Q: The target is holo-[acyl-carrier-protein] synthase from a Marinimicrobia bacterium: MISVGTDIVKVSRIKKLLNNERFIHRVYSKKEIDYCLSRPYPELSFSGKFAGKEAVKKALYSSGRIKYIPTFKSIQILNKKDFSPFVEIDITGFYQNIVFYISVSHEKNYAIAFVHADIN

The starting binder is a nanobody, numbered sequentially along its chain: QVQLQESGGGLVQAGGSLRLSCAASGYSLRFYTVGWYRQAPGKEREFVAAIRYGGITNYADSVKGRFTISRDNAKNTVYLQMNSLKPEDTAVYYCAANFFSNPERLYWGQGTQVTVSS

Predicted starting complex, target first:
């Protein structure tokens, strides 16, 4: 079964939220924070990951295979050595394997993510 | 708001070393650019060194090769290792910090005196 999700966010909205350290720790894992702070414009990377997390939630919800929405922090948008994103999530329950494919793009004002979930 | 407390200043002979500390309470310095500045009597405050969120460092030309800035996130502390000290390094040393998403809001410590005798 294939499910998709997309999300777009304003960078300025995320930037305001990032002034609150509790928001940062509630939404992002340590690995995600370390990556974003290593980037030239951390707010763009944080925004891209936020959009990615939202897109994953939408893909899972539209699948009909999950009865609860995972927390933002539990949905990790991580990066390979070439900086390309991938999804790491601990989903417990009745589904056995879900493979996520993700693309993230950002511009100074917006970040967008697209997620393809292959649910077996 | 982040509150900064400097320590480690004192009297040292020329050629000696000191290690300054800038400890923060209330907020994690890992999200901050932290810098050291100094002010000698009758002079304007001048930049010494900074460490950005993510670890990139920058130094004033007058201290390159002699001073090293570093960060320990576990201790929420930024250090300035000062080697080969000269009498012209005598000043009050201040740490200052800005949040990564708000570079225009700078928070200052109270300062620590460094005196280098000849």
């Amino acid at each position: 079964m294939i499910s998709v999700g997309t999300d777009i966010v304003k960078v300025s909205r995320i930037k305001k939220l990032l002034n609150n350290e509790r928001f940062i720790h509630r939404v992002y894992s340590k690995k995600e924070i370390d990556y974003c702070l290593s980037r030239p414009y951390p707010e763009l990377s944080f925004s891209g990951k936020f959009a990615g997390k939202e897109a994953v939630k939408k893909a899972l919800y539209s699948s009909g295979r999950i009865k609860y929405i995972p927390t933002f922090k539990s949905i990790q948008i991580l990066n390979k050595k070439d900086f390309s994103p991938f999804v790491e999530i601990d989903i417990t329950g009745f589904y056995q394997n879900i493979v996520f494919y993700i693309s993230v793009s950002h511009e100074k004002n917006y970040a967008i993510a697209f997620v393809h979930a292959d649910i077996n | 708001q982040v509150q900064l407390q400097e320590s480690g200043g004192g009297l040292v002979q020329a050629g000696g070393s000191l290690r300054l500390s800038c400890a923060a309470s209330g907020y994690s310095l890992r999200f901050y650019t932290v810098g050291w500045y100094r002010q000698a009597p009758g002079k304007e405050r001048e930049f010494v060194a900074a460490i950005r969120y993510g670890g990139i460092t920058n130094y004033a030309d007058s201290v390159k090769g002699r001073f090293t800035i570093s960060r320990d996130n576990a201790k929420n502390t930024v250090y300035l290792q000062m080697n080969s000290l000269k009498p012209e390094d005598t000043a009050v040393y201040y740490c200052a910090a800005n949040f990564f998403s708000n570079p225009e809001r700078l928070y200052w410590g109270q300062g620590t005196q460094v005196t280098v005798s000849s």

A: Every structure and binding outcome here comes from computation, and nothing has been measured.

Q: True or false: with G26L and S28Y, the binder is predicted to hold the target less tightly than the starting design does.

A: True, it is predicted to bind less tightly. In CDR1, binder Ser28 hydrogen-bonds to target Glu21 through both backbone and side chain. Tyr28 keeps only the backbone bond and leans against target His25. Position 26 makes no lasting contact either way. The lost bond may matter, but the two changes cannot be separated.

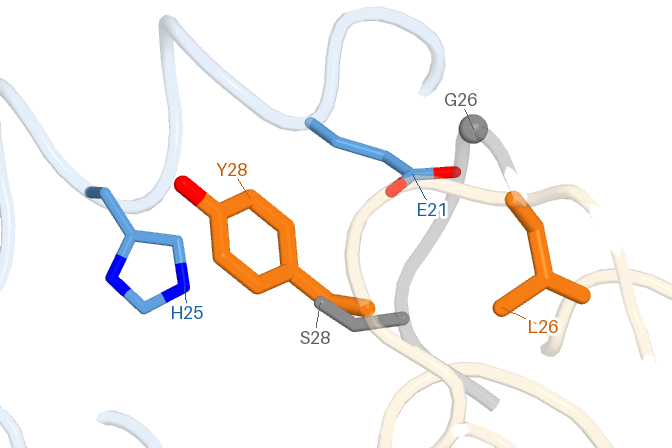
G26L and S28Y near target Glu21 and His25, with old side chains gray, new ones orange and target residues blue. Each close-up shows one of several predicted models, with close polar atoms joined by dashes; only those that persist from model to model count as bonds in the text.

Q: Does predicted binding survive S28G and F31Y intact?

A: No, it weakens sharply, and no reliable bound arrangement emerges. Binder Phe31 normally rests among target Glu21, Ile24, His25, Ile33 and Leu37. Tyrosine may bring an unwelcome hydroxyl into that partly greasy patch, while Gly28 gives up a side chain that bonds to Glu21.

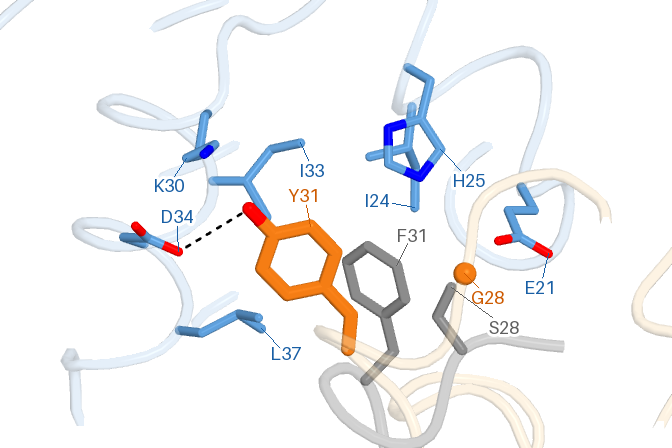
S28G and F31Y with target Glu21, Ile24, His25, Ile33 and Leu37.

Q: Would you expect G54L to help this binder engage the target?

A: No, it should hinder engagement greatly, and the model cannot place the binder with confidence. Gly54, in CDR2, only grazes target Leu37. Leucine may be too bulky there, or the loop may need a backbone shape that glycine adopts easily.

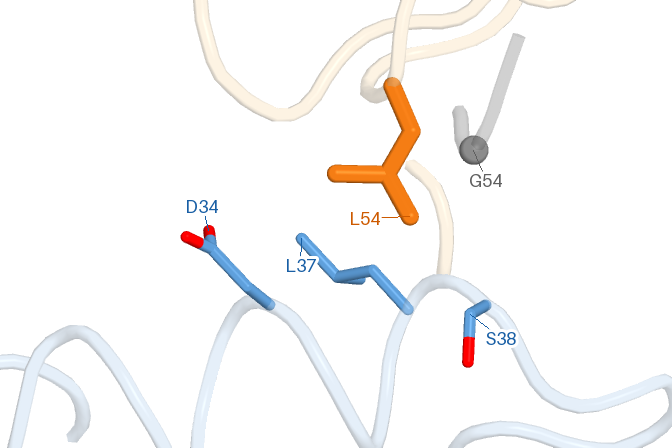
G54L beside target Asp34, Leu37 and Ser38.

Q: True or false: the F31Y and F99A variant has weaker predicted binding than the best design so far.

A: True, far weaker, with no trustworthy complex. Alanine removes the CDR3 ring that lies against target Leu18 and Asn19, and tyrosine again alters the binder's contact with the patch around target Ile24. F31Y has now featured in two large losses, though never alone.

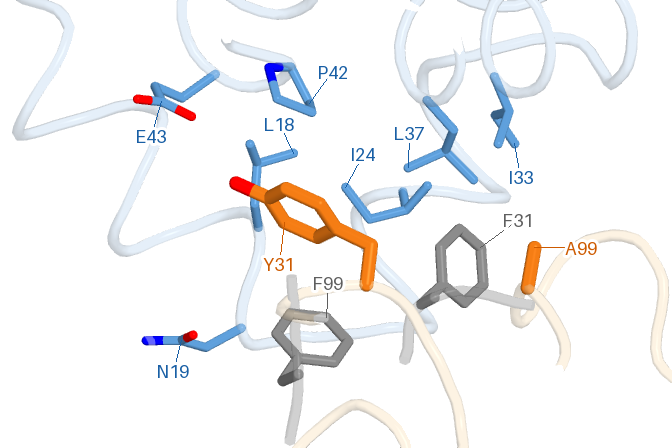
F31Y and F99A with target Leu18, Asn19, Ile24, Ile33 and Leu37.

Q: Does binding come through Y53L and F100M intact in the prediction?

A: No, it falls steeply, and the binder's placement becomes uncertain. Binder Tyr53 covers target Leu37 and Pro42, while binder Phe100 nestles against those same residues plus Leu18 and Phe46. Both replacements are hydrophobic, so this surface may need the broad, rigid shape of at least one of the rings.

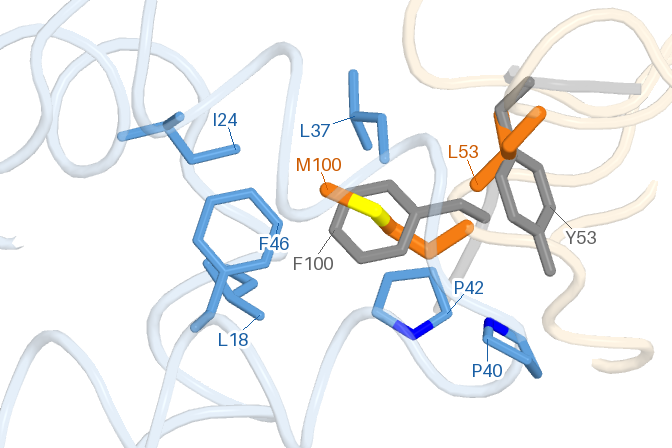
Y53L and F100M among target Leu18, Leu37, Pro42 and Phe46.

Q: Would you expect Y27D to help engagement?

A: No, it should hinder it. Binder Tyr27 lies against target Glu21, and aspartate replaces that contact with a negative charge near another negative charge. Binder Ser28 also loses its backbone bond to Glu21, suggesting that repulsion unsettles this stretch of CDR1.

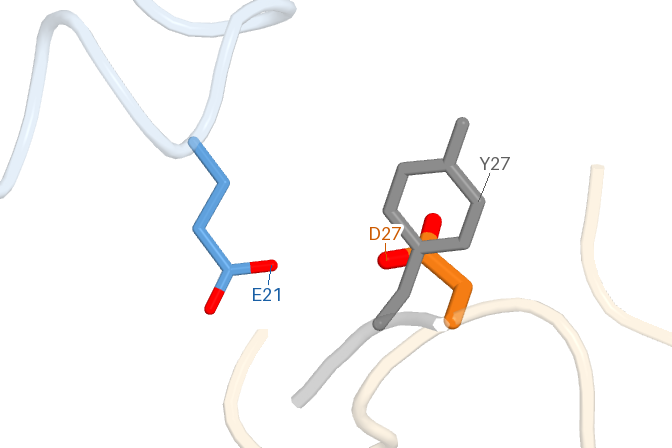
Y27D next to target Glu21.

Q: True or false: S28T loosens the predicted hold on the target.

A: False; predicted binding is roughly equal. Threonine retains a hydroxyl and makes the same backbone and side-chain hydrogen bonds to target Glu21. Its extra methyl adds no evident benefit, so the starting design remains the best so far.

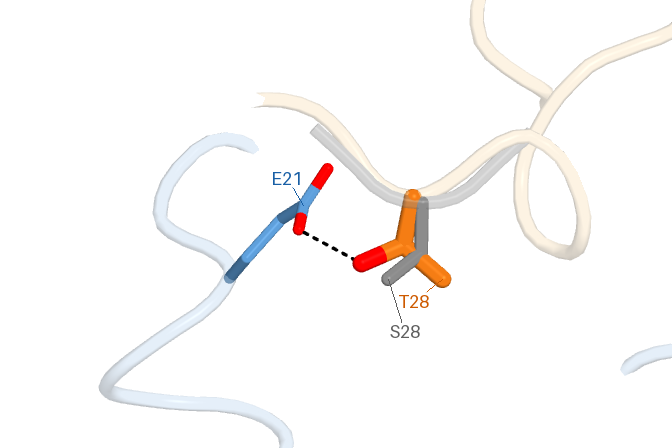
S28T next to target Glu21.

Q: Does predicted binding survive S101T?

A: Yes, and it improves. Like serine, binder Thr101 touches target Lys15 and hydrogen-bonds to Asn19. The differences lie elsewhere: binder Arg30, Phe99 and Phe100 gain contact with target Leu37, Glu21 and Ile24, respectively, and Arg30 is no longer close to the like-charged target Lys30. The branched side chain may steady CDR3. S101T is carried forward.

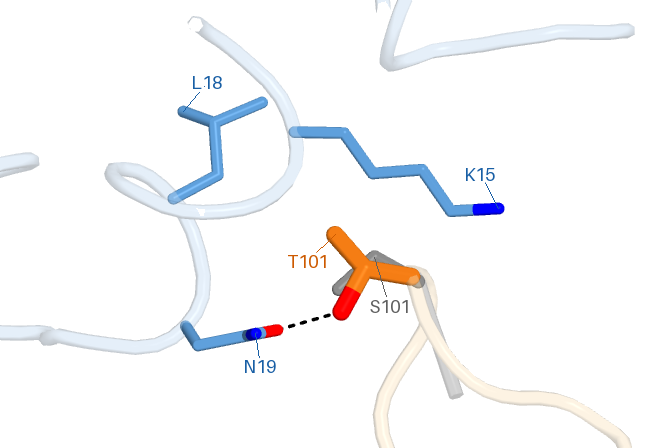
S101T with target Lys15, Leu18 and Asn19.

Q: Should G54T with F99G help the binder engage?

A: No, the pair is expected to hinder it severely. Thr54 skims target Leu37 much as glycine does, but Gly99 loses the phenylalanine's contacts with target Asn19 and Glu21. Stripping away that side chain, and perhaps making CDR3 floppier, could explain the drop, although threonine may also strain CDR2.

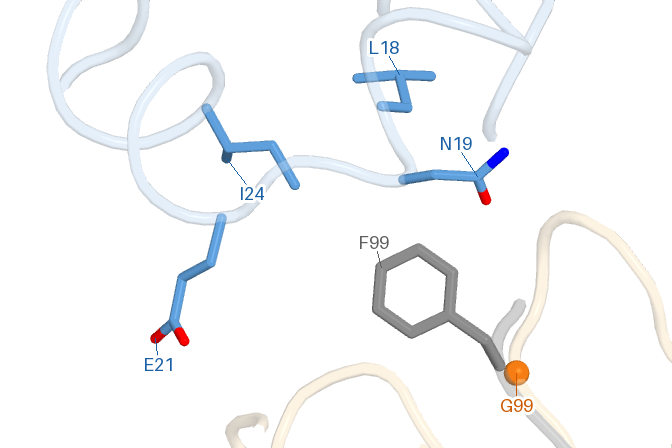
F99G with target Leu18, Asn19, Glu21 and Ile24.

Q: True or false: S28R with R30F is predicted to bind less tightly than the best design so far.

A: True, the prediction is weaker. Arg28 might seem a natural partner for target Glu21, yet it hardly reaches it, and the backbone bond disappears. Binder Phe30 lies against target Ile33 and Leu37 but gives up arginine's salt bridge to Asp34. Either loss could contribute.

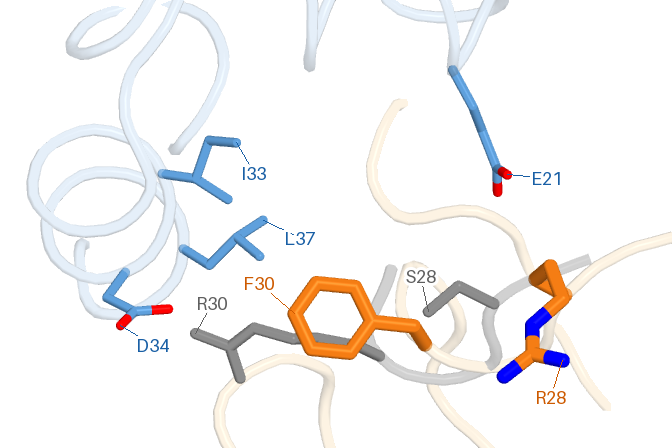
S28R and R30F with target Glu21, Ile33, Asp34 and Leu37.

Q: Does modelled binding hold up under F99R and N102S?

A: Yes, and it strengthens. Binder Arg99 stays against target Asn19 and adds a hydrogen bond to the backbone of Leu18, so this position need not be aromatic. Ser102 brushes target Asn19, where asparagine had no steady contact. Binder Arg52 also gains a bond to the backbone of target Pro40, while binder Phe31 leaves target His25. Arginine's long, hydrogen-bonding side chain plausibly helps, but the credit belongs to the pair, and both are kept.

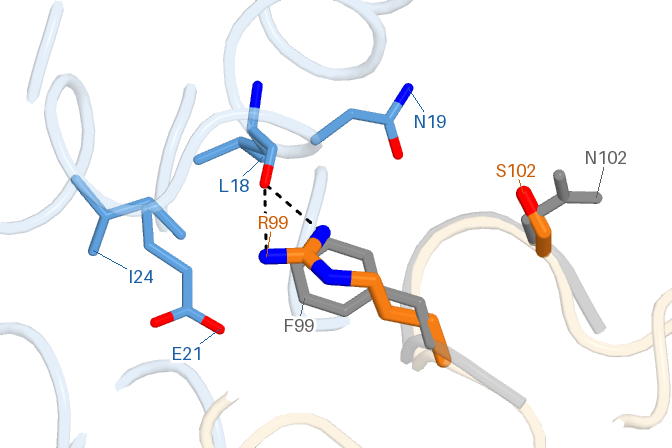
F99R and N102S with target Leu18, Asn19, Glu21 and Ile24.

Q: Would you expect S28E and F31L to improve engagement?

A: No, they should impair it. Binder Glu28 keeps the backbone bond to target Glu21 and adds a hydrogen bond to His25, but sets its negative charge beside Glu21. Binder Leu31 still meets target Glu21, Ile24 and Leu37, yet loses Ile33. Repulsion and thinner coverage are both plausible costs.

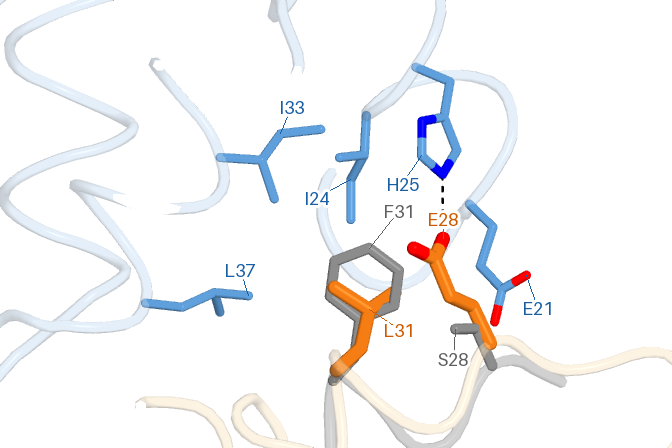
S28E and F31L with target Glu21, Ile24, His25, Ile33 and Leu37.

Q: True or false: Y53N with G54N lowers predicted affinity.

A: True, it comes out lower. Binder Asn53 retains target Leu37 but loses the tyrosine's contact with Pro42. Asn54 settles against target Ser38, and binder Arg52 loses its bond to the backbone of target Pro40. A small polar residue probably covers this hydrophobic spot poorly, though the loss of glycine may matter too.

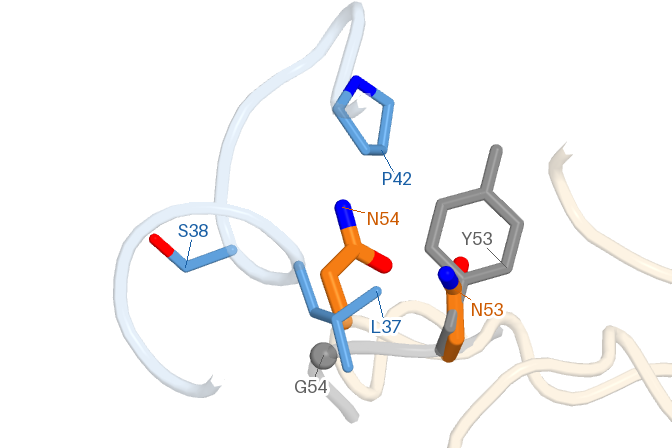
Y53N and G54N with target Leu37, Ser38 and Pro42.

Q: Does predicted binding survive T101R intact?

A: No, it drops drastically, leaving no dependable bound structure. In the best design so far, binder Thr101 tucks against target Leu18 and hydrogen-bonds to Asn19. Arginine is probably too long for that niche, and its charge may be unwelcome near target Lys15.

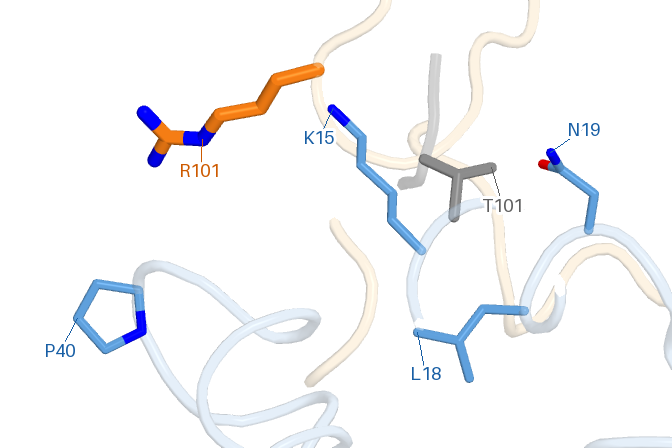
T101R laid onto the earlier design's pose, with target Lys15, Leu18, Asn19 and Pro40.

Q: Would you expect T101V to help the binder engage?

A: No, it should hinder engagement. Valine is about the same shape as threonine and contacts target Lys15 and Leu18, but has no hydroxyl to bond with Asn19. Binder Arg99 gains a salt bridge to target Glu21 without making up the loss. This near match in shape suggests that the hydroxyl matters.

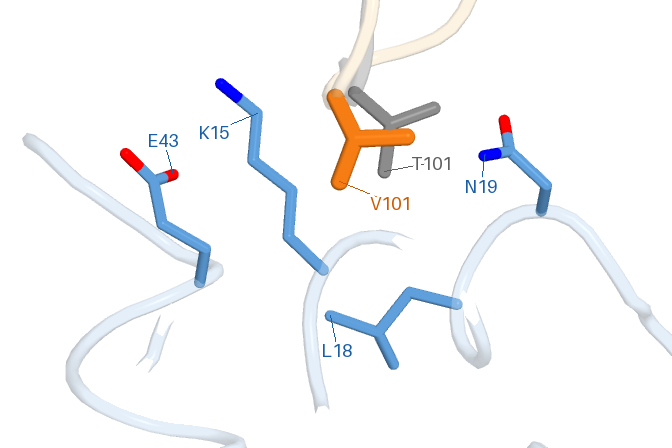
T101V with target Lys15, Leu18 and Asn19.

Q: True or false: the R30I and N98E variant is predicted to bind less tightly than the best design so far.

A: False; it is predicted to bind more tightly. Binder Ile30 only grazes target Leu37, shedding both arginine's salt bridge to Asp34 and its proximity to target Lys30, which has reappeared in the best design so far. Position 98 makes no steady contact before or after. Binder Arg99 gains a hydrogen bond to target Asn19, and binder Arg52 shifts its bond from the backbone of target Pro40 to that of Leu37. Relieved repulsion or better-seated loops may help, but the contacts do not settle the cause. Both changes are kept.

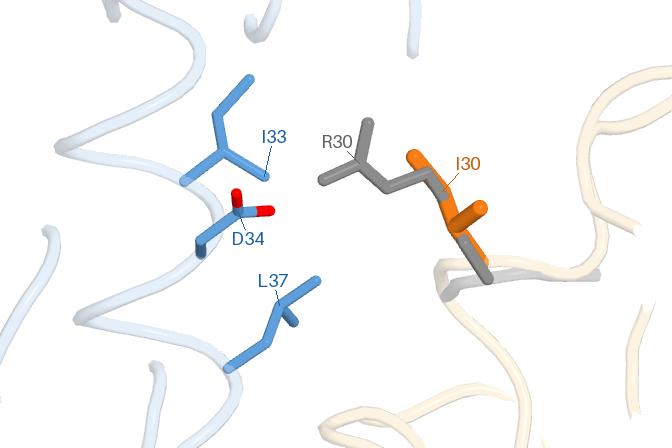
R30I with target Ile33, Asp34 and Leu37.

Q: Which design is best overall?

A: The one carrying R30I, N98E, F99R, S101T and N102S, with a confidently modelled interface and far better predicted binding than the start: QVQLQESGGGLVQAGGSLRLSCAASGYSLIFYTVGWYRQAPGKEREFVAAIRYGGITNYADSVKGRFTISRDNAKNTVYLQMNSLKPEDTAVYYCAAERFTSPERLYWGQGTQVTVSS

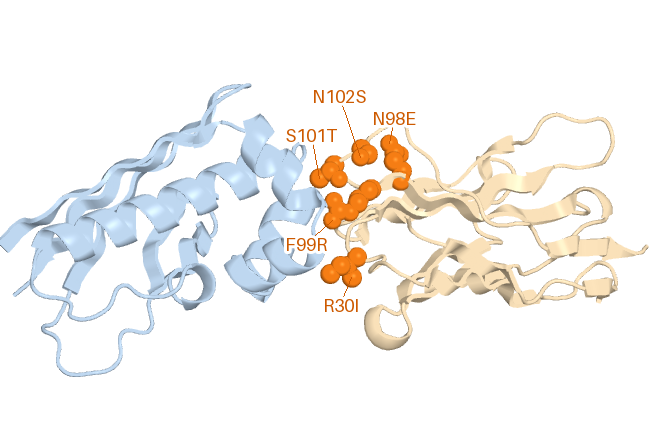
The whole final complex, with the target pale blue, the binder pale orange and side chains that differ from the start as orange spheres.

Q: What does this target want from a binder?

A: The predictions favor aromatic cover over its hydrophobic helical surface. Binder Phe31 meets target Ile24 and Leu37, Tyr53 meets Leu37 and Pro42, and Phe100 spans Leu18, Ile24, Leu37, Pro42 and Phe46. Every variant replacing one of these rings fares worse, though always with a second change present.

Around that core, they favor well-placed hydrogen bonds. Binder position 101 needs a small hydroxyl side chain for target Asn19, preferably threonine. Arginine suits binder position 99, bonding to target Asn19 and the Leu18 backbone, while binder Arg52 reaches the backbone of target Leu37 and Arg39. Beside target Glu21, the binder does well with tyrosine at 27 and serine or threonine at 28. The salt bridge to target Asp34 appears dispensable.

The predictions argue against acidic residues beside target Glu21, against replacing binder Gly54, and against arginine or valine at binder position 101. Less certainly, since these changes come only in pairs, they also disfavor bulk at binder position 28 and a tiny residue at 99.